Student: Which surface of its target, a dynein light chain from Branchiostoma, does this 82-residue minibinder cover? These are the sequences I start from.
Target: MAAVKQAVKDLFQSDDSSDPGDVKVNIKQCEMPDDMKDHAVATAKPLVAEKKPHKDIASALKKEFDGKYEPTFVCIVGTDFGSSITHTKDCFIYMYMNKTAIMLFKV
Starting binder: SITYTYNVKGLEGILSFTKISDDLIKAKFEVEDDDGNYFYFESELPKNDKEKRKKIRDVVKSFMSSIAKEKGGEVEETLTIN

Computed backbone of the complex, before any changes:
């Protein structure tokens, strides 16, 4: 049983870290349901991989979330900004994708 | 429209609230620093939702204050009504 588990894990982790368009995701804080978190990651990843301007990433992510989950969301995108913004415990994520910092939350 | 201009050591961020219709306001904020960081958001909100306007303004002030802390300065806020 352990050998089968390891073989499955190796298959899913045998990818090359130099894959084109691969984006390193580092979630610093997340206070949203897992499906919402996964959607935020999935929406932002291709935009970061395409090296879209931060303005375009913030606009796209905010508009997607307002359409899918009820307005109103705020999205902040940069390379280095403080995480001192006080928030409630609902619909908040702060993450890095490569060197791109993304903060998305509902107001 | 109502505009809040935030200045920290020459870096300027502009938060604007512009009427879209009788019931809707568009909030927009953008700033780019010398390191290439771009801080941008855009939101449509009900005209009567003063709490959301305050929350957005507080978020913007918090961000500009974090820049002020890194640069050793203070945030200057200026209100303009057009």
């Amino acid at each position: 049983m352990a050998a089968v588990k390891q073989a499955v894990k190796d298959l899913f982790q045998s990818d090359d870290s130099s894959d084109p368009g691969d984006v390193k995701v580092n979630i610093k804080q997340c206070e949203m349901p897992d499906d919402m978190k996964d959607h935020a990651v999935a929406t932002a990843k291709p935009l970061v991989a395409e090296k879209k301007p931060h303005k375009d990433i913030a606009s796209a992510l905010k508009k997607e979330f307002d359409g899918k989950y009820e307005p109103t969301f705020v999205c902040i995108v940069g390379t280095d900004f403080g995480s001192s913004i006080t928030h409630t415990k609902d619909c908040f994520i702060y993450m890095y994708m490569n060197k791109t910092a993304i903060m998305l939350f509902k107001v | 429209s109502i505009t809040y201009t935030y200045n920290v050591k020459g870096l300027e961020g502009i938060l604007s609230f512009t009427k879209i219709s009788d019931d809707l306001i568009k909030a927009k904020f953008e700033v780019e620093d010398d390191d290439g960081n771009y801080f941008y958001f855009e939101s449509e909100l009900p005209k009567n939702d003063k709490e959301k306007r305050k929350k957005i303004r507080d978020v913007v002030k918090s961000f500009m204050s974090s820049i002020a802390k890194e640069k050793g300065g203070e945030v200057e806020e200026t209100l303009t009504i057009n």

Tutor: It covers a face with two sides. One is a target helix, where His54, Lys55, Ala58, Ser59 and Lys62 offer positive charge beside small residues. The other is largely greasy: the strand from Phe73 to Gly78, with Phe105 and Val107 nearby. The binder brings a strand, Asn37 to Ser43, and a helix that includes Lys52, Val59 and Phe63. Every structure here is a computer model, and every verdict on binding is inferred from such models; nothing has been measured.

Student: The first step makes two substitutions in the middle of the binder's strand, Y40F and F41L. What do they do to the strength of the complex?

Tutor: Together they are predicted to strengthen it, so both carry forward into the current lead. Tyr40 lay against the target's Lys55; Phe40 lies against Lys62 and shares a backbone hydrogen bond with Cys75. Leu41 keeps Phe41's contact with Val74. The pose also shifts, bringing the binder's Asn37 against Gly78 and Phe81, while its helix loses a contact with Val107. Phe40 lacks tyrosine's polar hydroxyl, which may suit this spot, but the pair can't be separated.

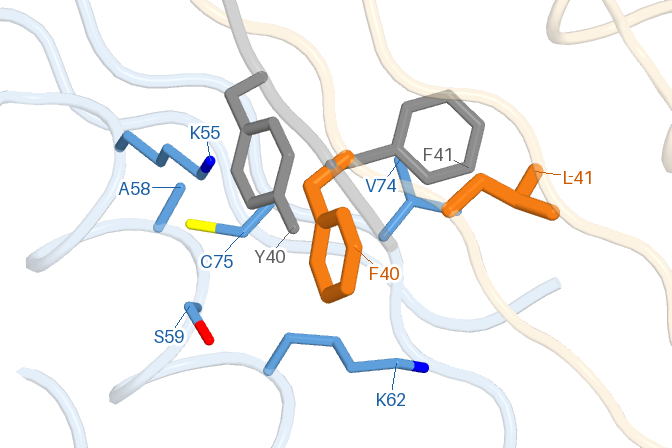
Y40F and F41L, with the old side chains in gray, the new ones in orange and target residues including Lys55, Lys62 and Val74 in blue. These views use one predicted model apiece and draw its polar contacts as dashes; the text follows the consensus of the predictions, so the two can differ.

Student: Next is N37T, at the start of that strand. Tell me what it does to affinity for the target.

Tutor: It lowers it, by a large margin in the predictions, so Asn37 stays. The asparagine side chain hydrogen-bonds to the backbone of the target's Thr79 and Asp80, and it also touches Gly78 and Phe81. With threonine, the model settles on no pose we can trust, so there are no new contacts to read. Threonine is shorter and has no amide, so it probably can't replace both hydrogen bonds.

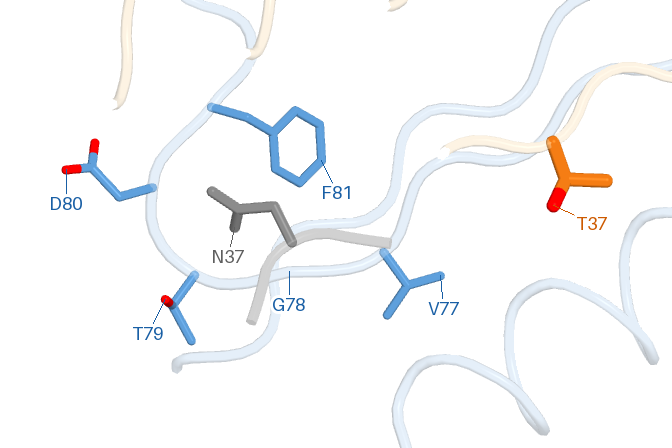
N37T, laid onto the earlier design's pose, near the target's Gly78, Thr79, Asp80 and Phe81.

Student: One residue along, Y38N. Does it disrupt the binder's association with the target?

Tutor: Yes, association is predicted to be disrupted, and the current lead is unchanged. Tyr38 rests against His54, Lys55 and Ala58 on the target's helix, and its backbone pairs with Val77. Asn38 makes only marginal contact with His54 and Val77. The pose moves too, and Glu42 loses its backbone hydrogen bond to Lys62. A likely reason is that asparagine is too small and polar to replace the broad tyrosine ring.

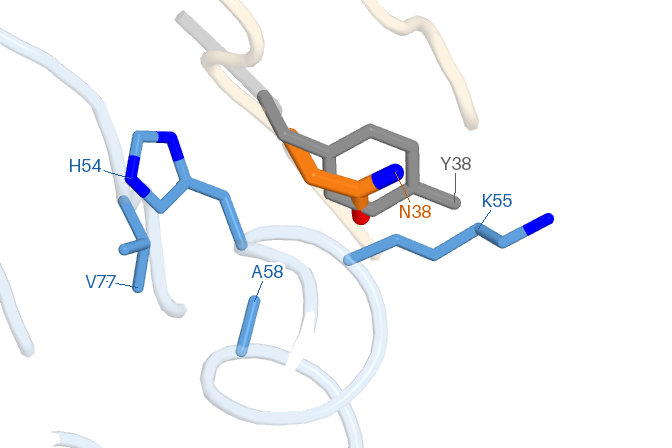
Y38N, beside the target's His54, Lys55, Ala58 and Val77.

Student: What if the replacement is greasy instead? This step pairs Y38M with E42S, further along the strand. What happens to the strength of the complex?

Tutor: The pair is expected to weaken it greatly, so neither is kept. Tyr38 has the contacts I just described, and Glu42 makes a backbone hydrogen bond to the target's Lys62. The variant's pose is too uncertain to show what replaces them. Methionine has no aromatic ring and serine no negative charge to set near Lys62. Either loss could matter, and this step can't say which does.

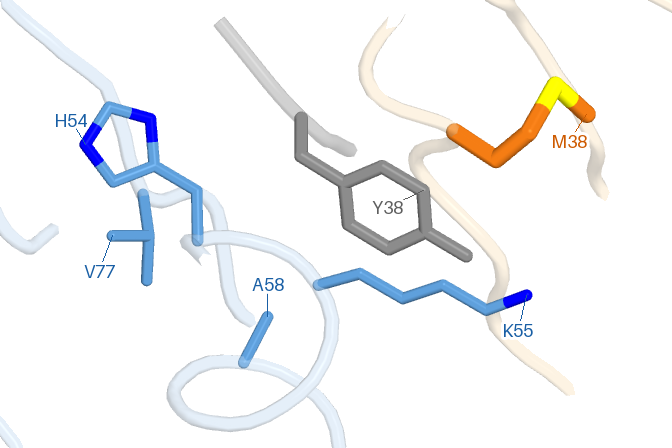
Y38M, laid onto the earlier design's pose, with the target's His54, Lys55, Ala58 and Val77.

Student: Now two strand residues facing the target's own strand, F39N and L41S. What do they do to affinity?

Tutor: They lower it sharply, according to the predictions, and the lead keeps Phe39 and Leu41. Phe39 packs against the target's Val74 and Ile76, and Leu41 against Val74. Once both are changed, the modelled placement can't be relied on. The simplest inference is that two polar side chains are a poor match for a greasy patch, though the step doesn't divide the blame.

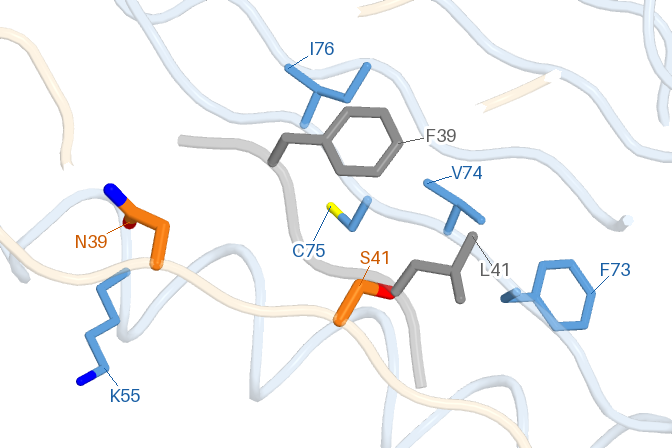
F39N and L41S, laid onto the earlier design's pose, around the target's Val74 and Ile76.

Student: Back to position 40, which now holds phenylalanine: F40I. Does this disrupt association with the target?

Tutor: No, association is promoted, and by a wide margin in the predictions. Ile40 joins the current lead. Phe40 touched only Lys62 with its side chain; Ile40 reaches Ala58, Ser59, Lys62 and Cys75, and the backbone pairing with Cys75 stays. A compact aliphatic side chain seems to fit better than a flat ring among these mostly small target residues.

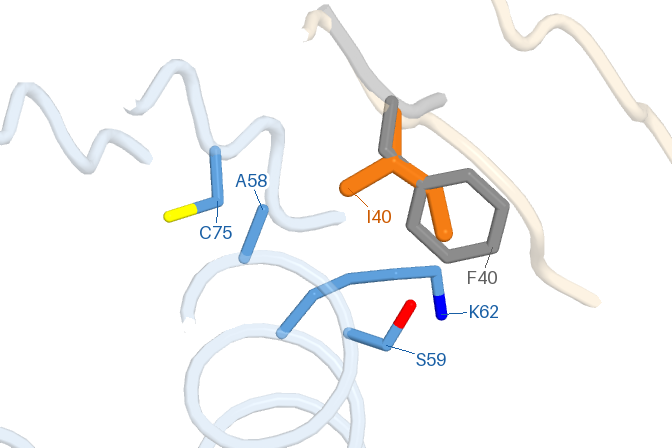
F40I, beside the target's Ala58, Ser59, Lys62 and Cys75.

Student: The next step joins the strand and the helix, with F39I and V59A. What is the effect on the strength of the complex?

Tutor: It is predicted to be much weaker, so both are dropped. Phe39 covers the target's Val74 and Ile76, while Val59, on the binder's helix, touches Phe105. No dependable pose emerges for the variant. Both substitutions shrink a greasy side chain, so lost coverage is a reasonable guess, but we need Phe39 tested alone to know more.

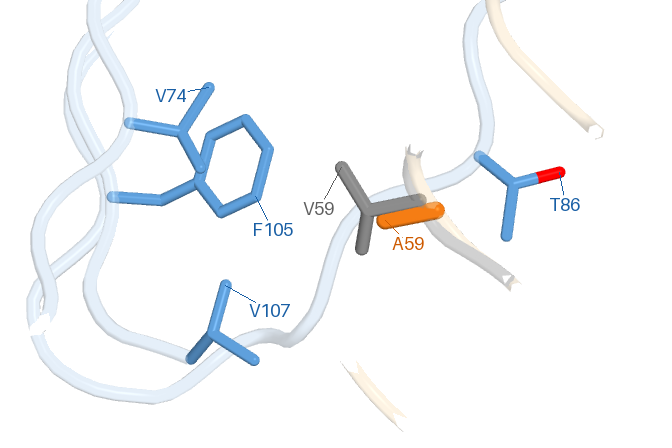
V59A, laid onto the earlier design's pose, near the target's Val74, Thr86, Phe105 and Val107.

Student: Then let's go larger on the helix: V59F with F63W. What do they do to affinity?

Tutor: They lower it, again by a large predicted margin, and the lead stands. Yet the contacts look richer. Phe59 adds Thr88 and Val107 to Phe105, and Trp63 adds Phe81 to Ile76 and Ile85. The one recorded loss is Lys52's hydrogen bond to Thr72. That hardly accounts for so large a drop; crowding by the bulkier rings is possible, but the contacts don't show it.

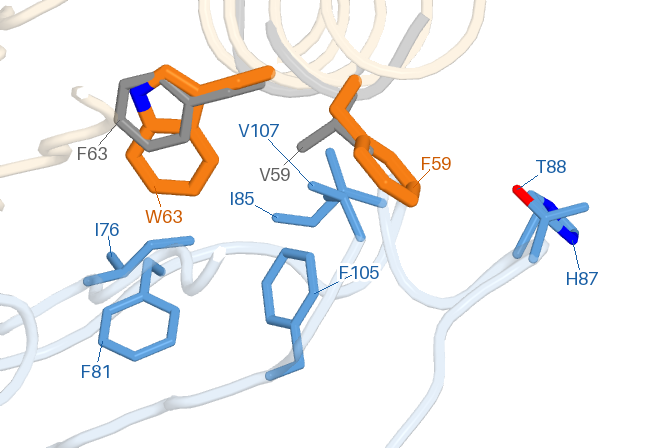
V59F and F63W, with target residues including Ile76, Phe81, Ile85 and Phe105.

Student: And F63V, going smaller at that helix position? Does it disrupt association?

Tutor: Yes, severe disruption is predicted, and Phe63 remains. Phe63 packs against the target's Ile76 and Ile85. Val63 only grazes Ile85, and the binder's Phe39 also loses its contact with Val74. Valine is probably too small to fill the space the ring occupied.

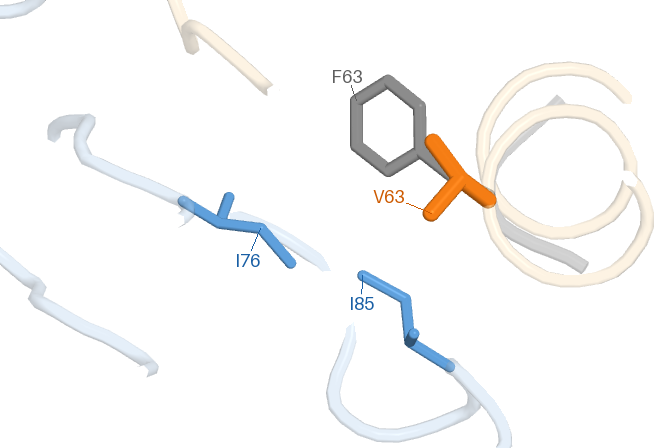
F63V, beside the target's Ile76 and Ile85.

Student: Position 40 again, with a close relative: I40L. What happens to the strength of the complex?

Tutor: Nothing notable is predicted, so the lead keeps isoleucine. Leu40 still touches Ala58, Ser59 and Lys62 and keeps the backbone pairing with Cys75, though its side chain no longer packs there. Elsewhere, the binder's Val59 gains Thr86 and Ser62 gains Ile85. The two side chains are equal in size and greasiness, which probably explains the tie.

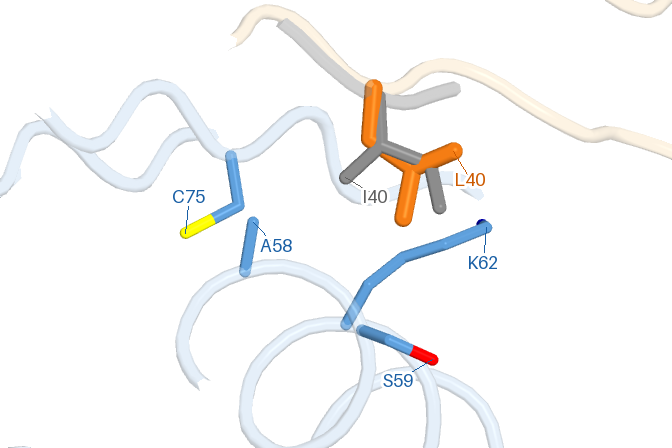
I40L, beside the target's Ala58, Ser59, Lys62 and Cys75.

Student: Here is the single substitution you wanted: F39I. What does it do to affinity for the target?

Tutor: Lowers it, with a large drop predicted even on its own. The lead retains Phe39 and its contacts with Val74 and Ile76. The isoleucine variant gives no pose worth interpreting. Isoleucine is greasy too, so greasiness alone seems not to be enough here; the size or flatness of the ring probably matters. It also means the earlier pairing with V59A tells us little about Val59.

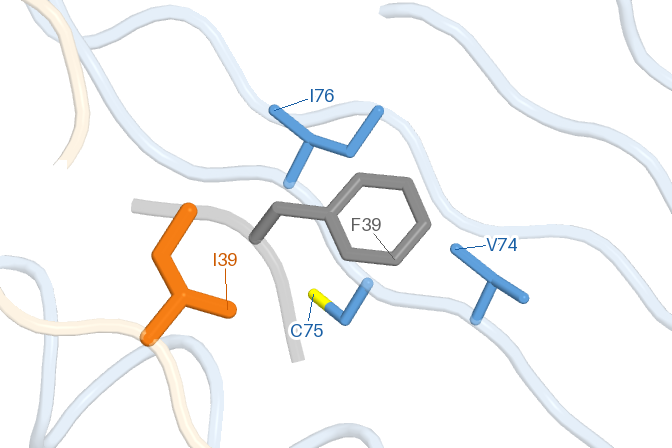
F39I, laid onto the earlier design's pose, with the target's Val74, Cys75 and Ile76.

Student: Now a loop residue far from the strand's centre, K9G. Does it disrupt association?

Tutor: No, association is predicted to be unaffected, and the lead stays as it was. Neither Lys9 nor Gly9 has a steady contact with the target, so swapping a long charged side chain for none at all has little to act on.

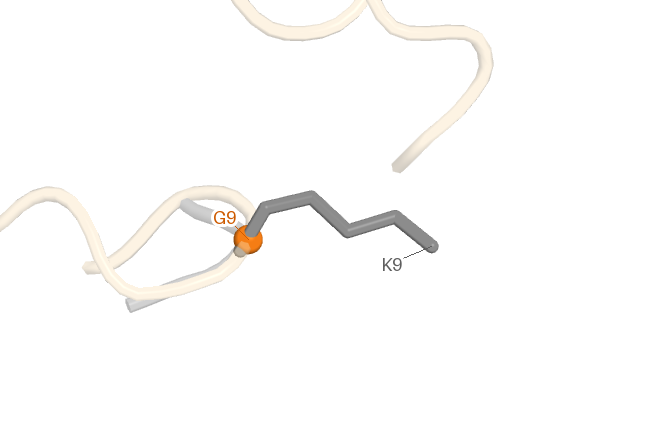
K9G, a loop position with no target residue close enough to be drawn.

Student: Position 39 once more, this time keeping a ring: F39H. What does that do to the strength of the complex?

Tutor: It weakens it greatly in the predictions, and Phe39 stays. Again the model offers no firm placement, so we can only describe what phenylalanine had: packing on the target's Val74 and Ile76. Histidine is aromatic but polar, which probably counts against it beside those greasy residues.

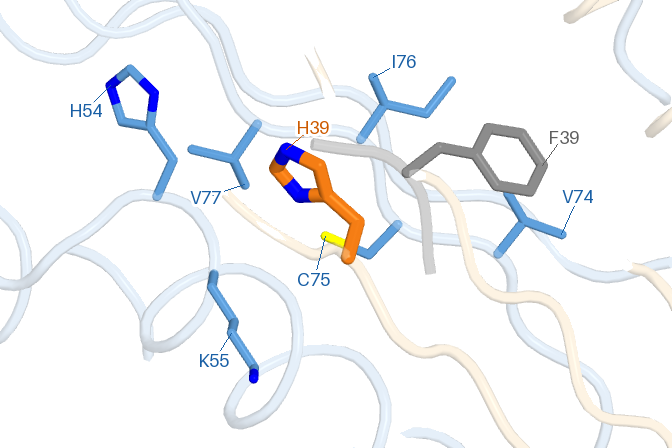
F39H, laid onto the earlier design's pose, near target residues including Val74 and Ile76.

Student: E42F replaces the strand's acidic residue. What does it do to affinity?

Tutor: A large loss is predicted, so Glu42 is kept. Phe42 still packs on the target's Lys62 and keeps the backbone hydrogen bond to it. But the pose shifts: Ile40 loses Cys75, Lys52 loses its hydrogen bond to Thr72, and Phe63 loses Ile85. Phenylalanine also gives up a negative charge beside a positive lysine, a plausible part of the cost.

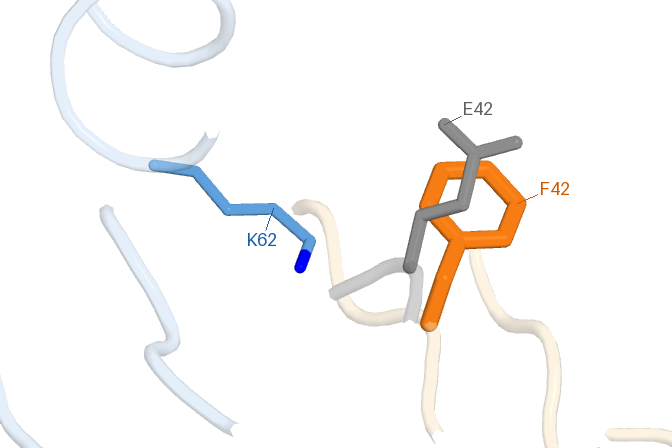
E42F, beside the target's Lys62.

Student: This step puts large rings near both ends of the strand: G36W and S43Y. Do they disrupt association?

Tutor: Yes, strongly, by prediction, and neither is carried forward. Trp36 keeps Gly36's backbone hydrogen bond to His54. Ser43 hydrogen-bonded to Thr72 and packed on it; Tyr43 packs on Pro71 and Thr72 without that bond. Lys52 trades its hydrogen bond to Thr72 for one to the backbone of Val107. The added bulk may be awkward, but these contacts don't fully explain the drop or separate the two substitutions.

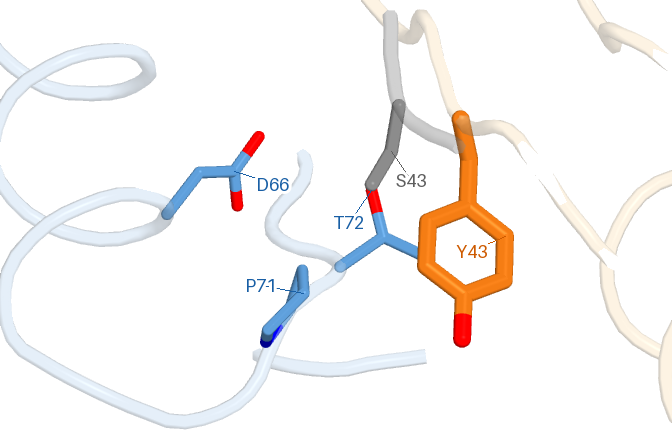
S43Y, beside the target's Asp66, Pro71 and Thr72.

Student: On the helix, I56F. What does it do to the strength of the complex?

Tutor: Strengthens it, the predictions say, so Phe56 enters the current lead. Ile56 made only slight contact with the target's Val107, whereas Phe56 packs on both Thr72 and Val107. Lys52 now hydrogen-bonds to the backbone of Val107 instead of to Thr72. There are costs: Phe63 loses Ile85, and Glu70 sits near the like-charged Asp80. The larger ring's extra coverage probably outweighs them.

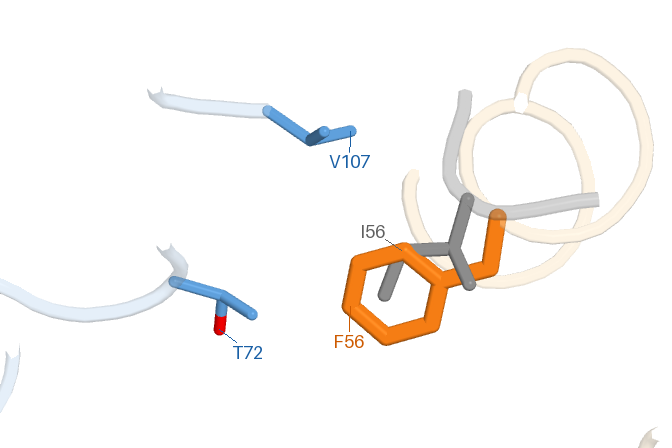
I56F, beside the target's Thr72 and Val107.

Student: With Phe56 in place, try F39I and F63V together. What happens to affinity?

Tutor: It is lowered, with a large predicted loss, and the lead holds. Phe39 packs on the target's Val74 and Ile76, and Phe63 on Ile76. No trustworthy pose replaces them. Each substitution was already costly alone, so losing two rings over the same greasy patch plausibly explains this.

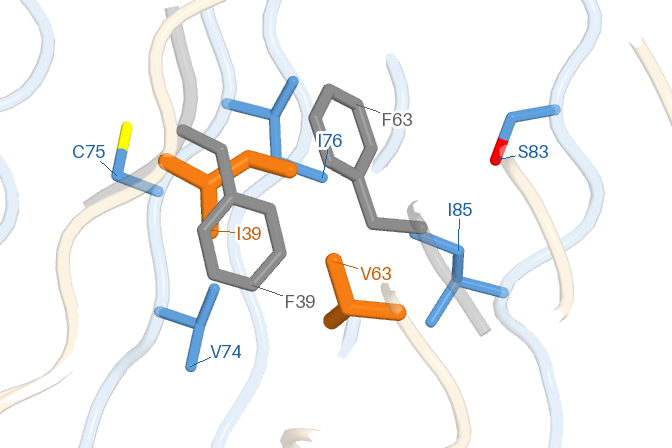
F39I and F63V, with target residues including Val74, Ile76 and Ile85.

Student: So which design ends up best?

Tutor: The one carrying Y40I, F41L and I56F relative to the start, predicted to bind far better than the starting design.
Final binder: SITYTYNVKGLEGILSFTKISDDLIKAKFEVEDDDGNYFILESELPKNDKEKRKKFRDVVKSFMSSIAKEKGGEVEETLTIN

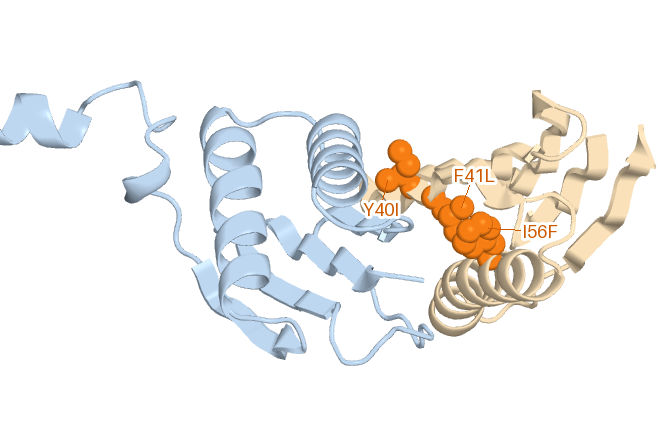
The whole final complex, with the target in pale blue, the binder in pale orange and the side chains that differ from the start as orange spheres.

Student: What, then, does this target want from a binder?

Tutor: The predictions favor phenylalanine at 39 and 63, against the greasy strand around Val74 and Ile76. At 39, isoleucine and histidine each fail alone; at 63, valine does. Beside the target's helix, they favor a compact aliphatic residue at 40, isoleucine or leucine, and tyrosine at 38. Asn37 should stay for its hydrogen bonds to the backbone of Thr79 and Asp80, and Glu42 for its charge near Lys62. Phenylalanine at 56 adds useful cover over Thr72 and Val107.

Some lessons are less certain. Leucine at 41 suits Val74, but it was never tested alone. Large rings at 36 and 43, or at 59 and 63, did badly as pairs, so enlarge those positions cautiously. Above all, avoid polar or undersized side chains against the greasy strand, and don't assume that more contacts mean a stronger complex.